# A minibinder against the strand edge of a mycobacterial guanylyltransferase

An arginine projecting from a target helix stood out at this site, meeting both acidic and aromatic side chains of the starting 92-residue minibinder. The target was the probable molybdenum cofactor guanylyltransferase of Mycobacterium bovis. All complexes were modeled, and the binding outcomes were predictions drawn from them, not measurements.

Target sequence: MAELAPDTVPLAGVVLAGGESRRMGRDKATLPLPGGTTTLVEHMVGILGQRCAPVFVMAAPGQPLPTLPVPVLRDELPGLGPLPATGRGLRAAAEAGVRLAFVCAVDMPYLTVELIEDLARRAVQTDAEVVLPWDGRNHYLAAVYRTDLADRVDTLVGAGERKMSALVDASDALRIVMADSRPLTNVNSAAGLHAPMQPGR

Starting binder: MSIEEIREAVKSIDFPLEEFIEEIRKLAKKLNIEESLVALAFASKEIEERFGVKAEAYQRSNGALYIDLLKKEGGKWKIVKTYPIREPKKKN

That arginine, target R122, formed salt bridges with binder E56 and D68 and lay against binder Y58. The binder's first strand ran along a target strand, with backbone hydrogen bonds from binder A57 and Q59 to target V177 and R175. Each variant was built on the best design so far, called the template, and compared with it. All changes were in the binder.

## The paired strands

A57P+Q59M: predicted binding improved over the template. Proline kept the backbone bond and packing with target V177, while methionine kept the backbone bond to target R175 and added packing against it. Binder S61 lost a hydrogen bond to target S171. Methionine can lie along an arginine's hydrocarbon stem and proline restricts backbone motion, so either might have helped. Both were carried forward.

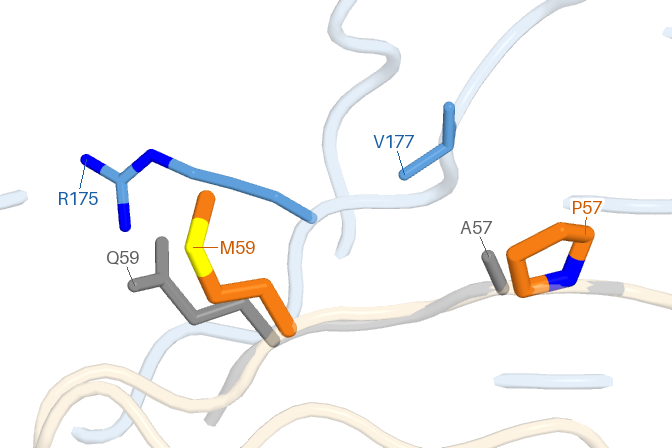
Q59M and A57P beside target R175 and V177, with old side chains gray, new ones orange and target residues blue. Only one of the repeated predictions is pictured each time, with dashes for its possible hydrogen bonds; the discussion ignores those that don't recur across predictions.

Computationally, the binder carrying M59E+I79Y bound less favorably than the template. Glutamate traded packing on target R175 for a salt bridge, and Y79, on the binder's third strand, reached target A2 and L4. Despite some gains nearby, the salt bridges from binder K54 to target D118 and from binder E56 to target R121 disappeared. The new charge pair may not have repaid those losses, and neither change was kept.

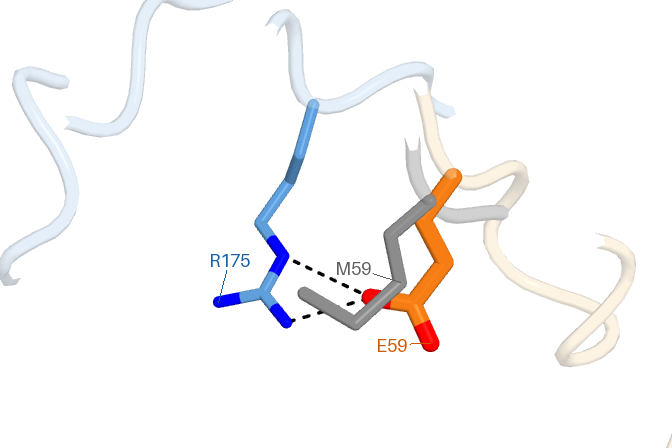
M59E beside target R175.

Applied to the template, L37M+R60K+I79T favored predicted binding. Lysine at 60 gave up the arginine's salt bridge to target D172 and most of its contact with L174. Position 37, in the binder's third helix, had no lasting contact before or after, and position 79 stayed marginal. Binder L70 gained packing on target R121, but other contacts were lost, leaving the improvement unexplained. This variant became the template.

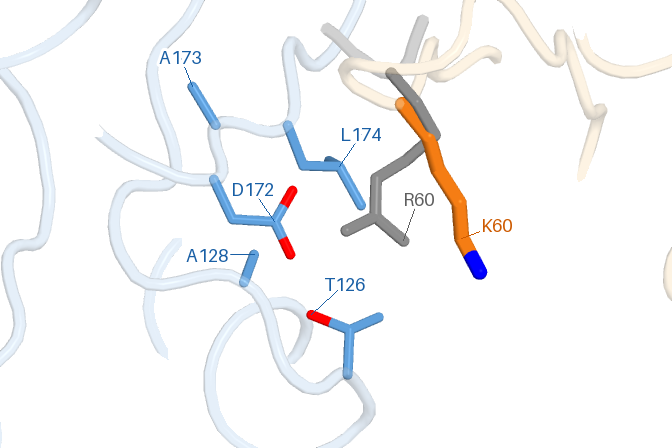
R60K among target T126, A128, D172, A173 and L174.

As a variant of the template, S12E+E48S+M59Q was predicted to be a far weaker binder. Position 12, in the first helix, stayed off the target, serine at 48 removed a like-charge approach to target E114, and glutamine preserved the backbone bond to target R175. Binder L70 left target R121, while binder L27 and K30 met target A179 and D135. These shifts did not account for so large a drop, and the template was retained.

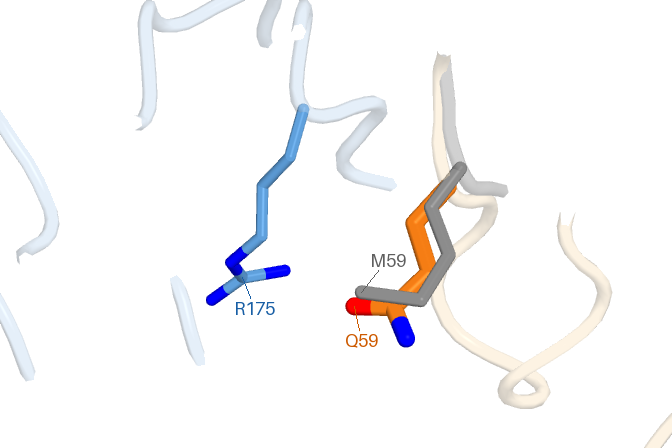
M59Q next to target R175.

## The aromatic position and the third helix

With A43I+Y58W in place, the binder outperformed the template by a wide predicted margin. Tryptophan kept the tyrosine's contacts with target R122 and L174 and extended to T126. Position 43 lost its faint touch on target A179, yet in the same helix binder M37 settled against target W134 and V177, and binder V38 against W134. Broader nonpolar packing plausibly produced the gain, though neither change was isolated. Both were adopted.

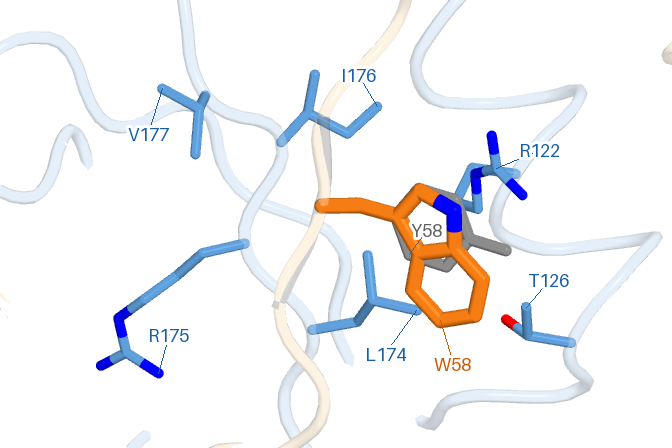
Y58W with target R122, T126 and L174 through V177.

V38T+K45L+W58Y: modeled binding improved on the template. Threonine only grazed target W134, where valine had packed, and the restored tyrosine held target R122 and L174 without reaching T126. Leucine replaced lysine against target A179. A nonpolar partner for that alanine may have outweighed the lost contacts, and the larger ring at 58 was evidently dispensable in this combination. All three changes went forward.

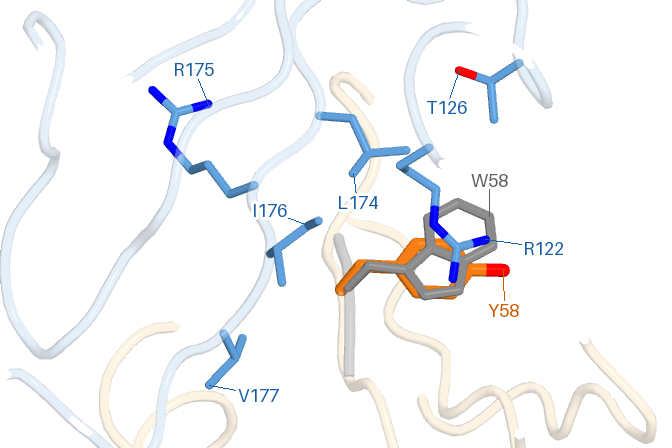
W58Y with target R122, T126 and L174 through V177.

## The rim of the interface

In the calculations, the binder carrying F15A+I43A bound more favorably than the template. Neither loop position 15 nor helical position 43 touched the target consistently, before or after. An effect on the binder's own fold was possible, but the contacts offered no explanation. Both alanines entered the template.

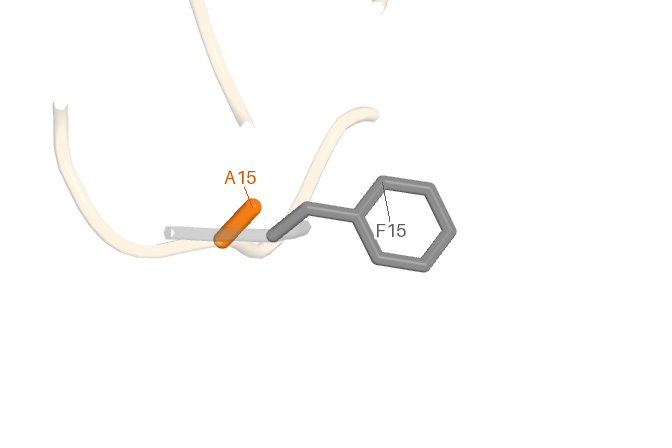
F15A, with no target residue near enough to be drawn.

Applied to the template, L45F+D68Q+K76T was predicted to be binding-neutral. Phenylalanine lay against target G200 and R201, whereas leucine had met A179, and binder E46 gained a salt bridge to R201. The other changes removed the salt bridges from binder D68 to target R122 and from binder K76 to target D7. New contacts at the target's C-terminus may have offset those losses. The template stayed as it was.

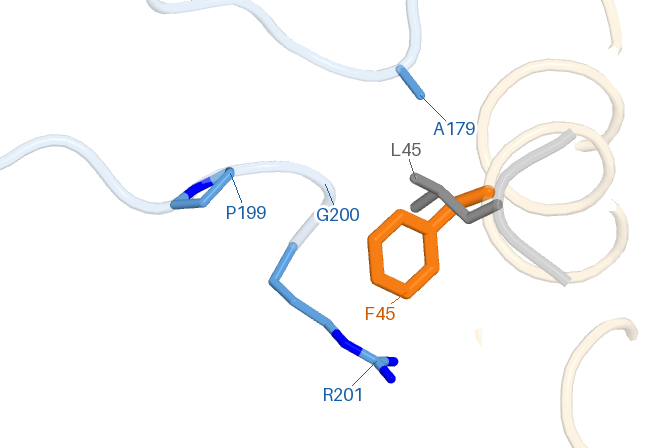
L45F near target A179, P199, G200 and R201.

The E8K+K76R variant was, by prediction, as effective a binder as the template. Position 8 remained away from the interface. Arginine at 76 rested on target P6 and lacked the lysine's salt bridge to D7, suggesting again that this bridge was replaceable. Binder T38 and F42 also picked up target M197 and P199. Neither change was taken forward.

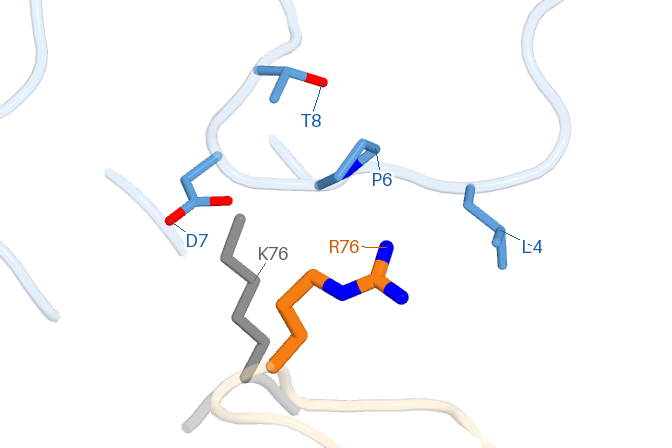
K76R near target L4, P6, D7 and T8.

## Side chains of the first strand

With Y58V+M59Q in place, the binder slightly underperformed the template in the prediction. Valine still touched target L174 but no longer reached R122, while glutamine retained both the backbone bond and the packing at target R175. Binder M37 lost contact with R175, and binder K54 lost its salt bridge to target D118. Removing the ring from R122 may have contributed to the small decline. The changes were dropped.

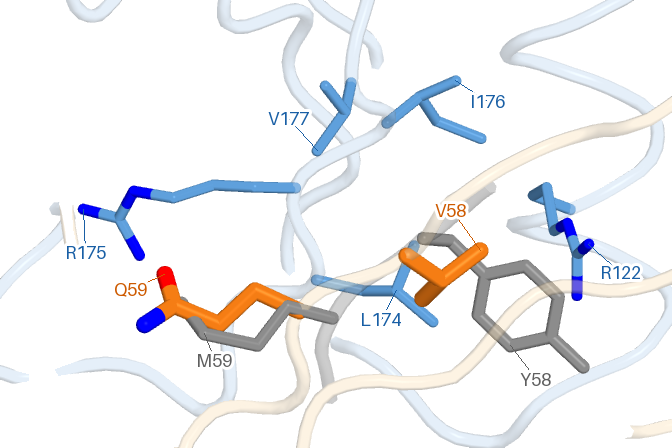
Y58V and M59Q with target R122 and L174 through V177.

E56W+P57N+M59Y: predicted binding deteriorated sharply versus the template. Tryptophan lay against target D118 and I176 but could not replace the glutamate's salt bridges to R121 and R122. Binder Y58 also lost target R122, and binder K54 its bridge to D118. Positions 57 and 59 kept their backbone bonds and packing, so disruption of the charged network was the likeliest cause, although E56W was not tested alone. The template was kept.

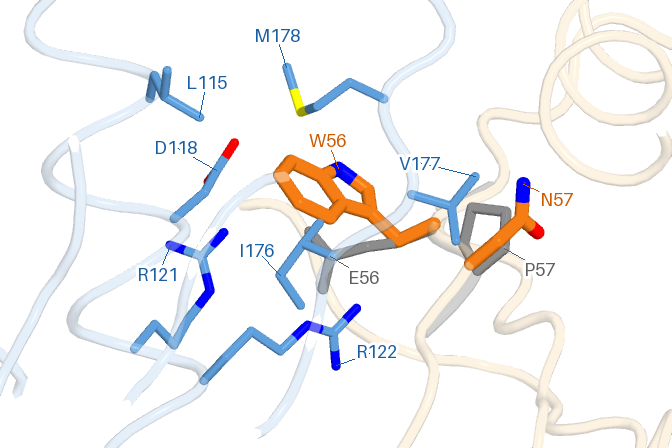
E56W and P57N with target D118, R121, R122, I176, V177 and their neighbors.

Computationally, the binder carrying T38I+M59Q bound comparably to the template. Isoleucine made fuller contact with target W134, while glutamine kept the backbone bond to target R175 but lost the packing. The effects may have canceled, or both may have been small. Either way, glutamine at 59 did not always bring a large penalty. Neither change was adopted.

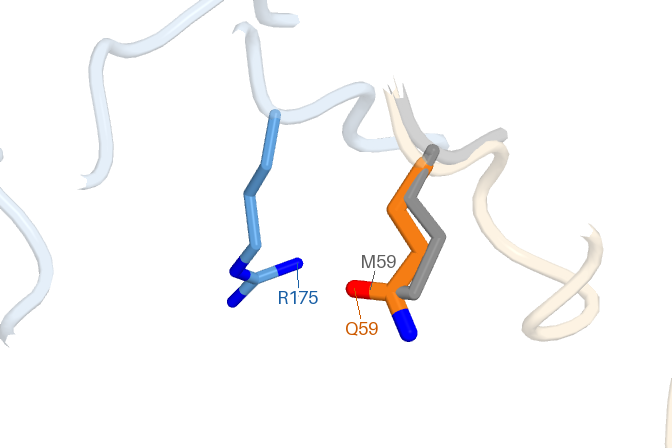
M59Q alongside target R175.

## The flanking helix and outer strand

Applied to the template, S12K+M37L+P57A left predicted binding about level. Position 12 still made no lasting contact. Leucine held target W134 and V177 but not R175, and alanine reproduced the proline's contacts with V177. Binder I3 and F42 gained packing near the target's C-terminus. Proline therefore appeared nonessential in this setting, and the template was unchanged.

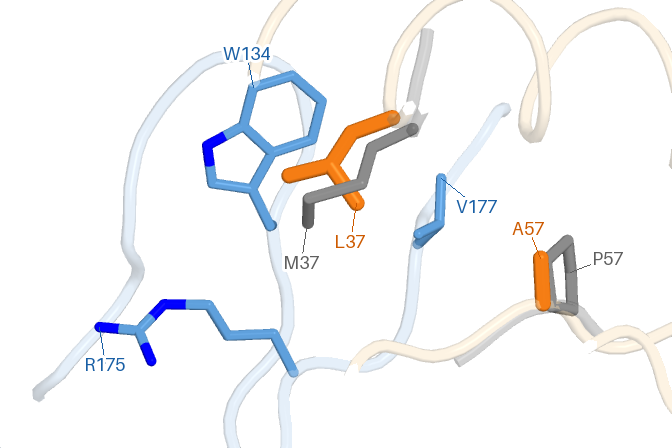
M37L and P57A near target W134, R175 and V177.

As a variant of the template, E35Q+T79I+K89L was an equally effective binder in the models. Helical position 35 and loop position 89 stayed clear of the target, and isoleucine at 79 skimmed target R122 and Q125 just as threonine had. Such peripheral placement fitted the flat result, and the changes were not retained.

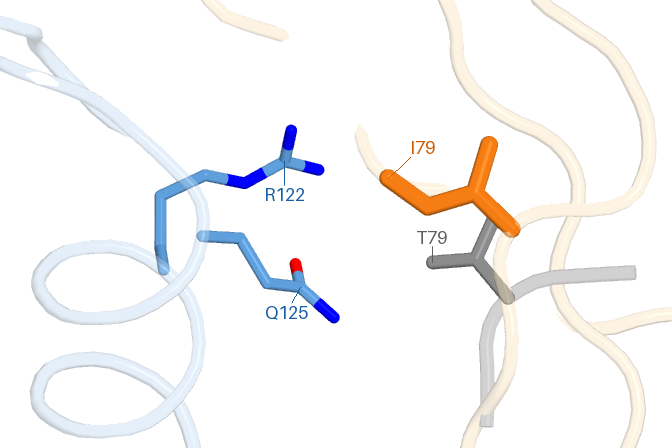
T79I near target R122 and Q125.

With I33P+M37L in place, the binder matched the template in predicted binding. Position 33 had no persistent contact in either form, and leucine again kept target W134 and V177 while losing R175. Binder E34 and A41 came away from target W134 and A179, as contacts appeared near both ends of the target chain. The exchange seemed to cost little, and the template stood.

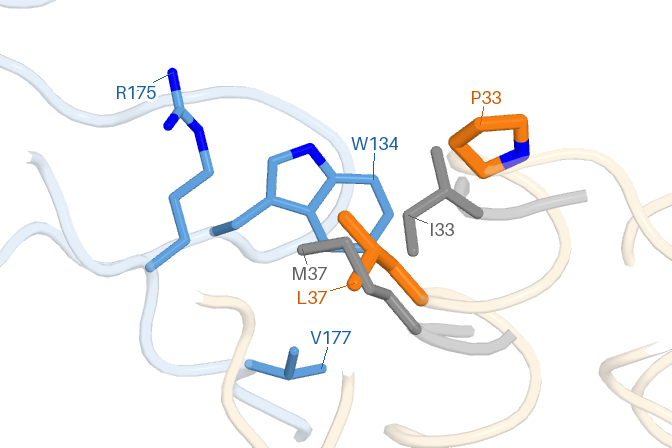
M37L and I33P with target W134, R175 and V177.

## The whole interface

The best design was the template established by F15A+I43A, whose predicted binding was far better than that of the start. It carried F15A+L37M+V38T+K45L+A57P+Q59M+R60K+I79T, and its interface was modeled with confidence.

Final binder: MSIEEIREAVKSIDAPLEEFIEEIRKLAKKLNIEESMTALAFASLEIEERFGVKAEPYMKSNGALYIDLLKKEGGKWKTVKTYPIREPKKKN

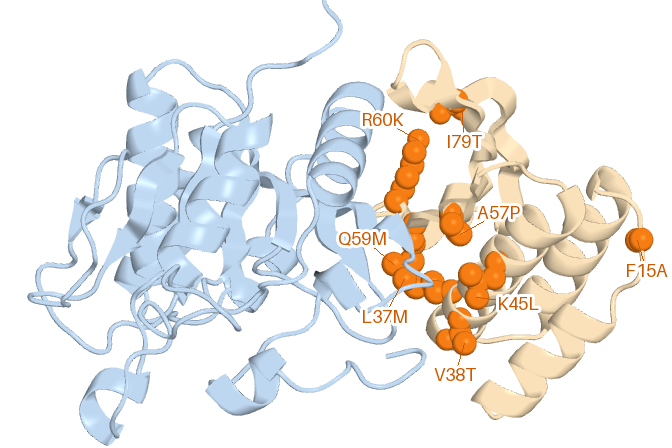
The final complex, with the target pale blue, the binder pale orange and side chains that differ from the start as orange spheres.

The predictions favored a binder that paired with the target strand, using backbone bonds from binder positions 57, 59 and 61 to target V177, R175 and A173. Proline or alanine suited 57. Methionine at 59 featured in every improved design, though glutamine was tolerated in one combination. Tyrosine or tryptophan at 58 spanned target R122 and L174.

Against the target helix, the favored designs offered complementary charges: binder K54 toward target E114 and D118, binder E56 toward R121 and R122, and the more replaceable binder D68 toward R122. The binder's third helix supplied nonpolar packing, with methionine or leucine at 37 on target W134 and V177, and leucine at 45 on target A179.

The predictions argued most strongly against exchanging the acid at 56 for a bulky aromatic, and also against combining S12E+E48S+M59Q. Glutamate at 59 and, more mildly, valine at 58 appeared in weaker variants too. Because changes always came in groups, each of these single-position preferences remained an inference.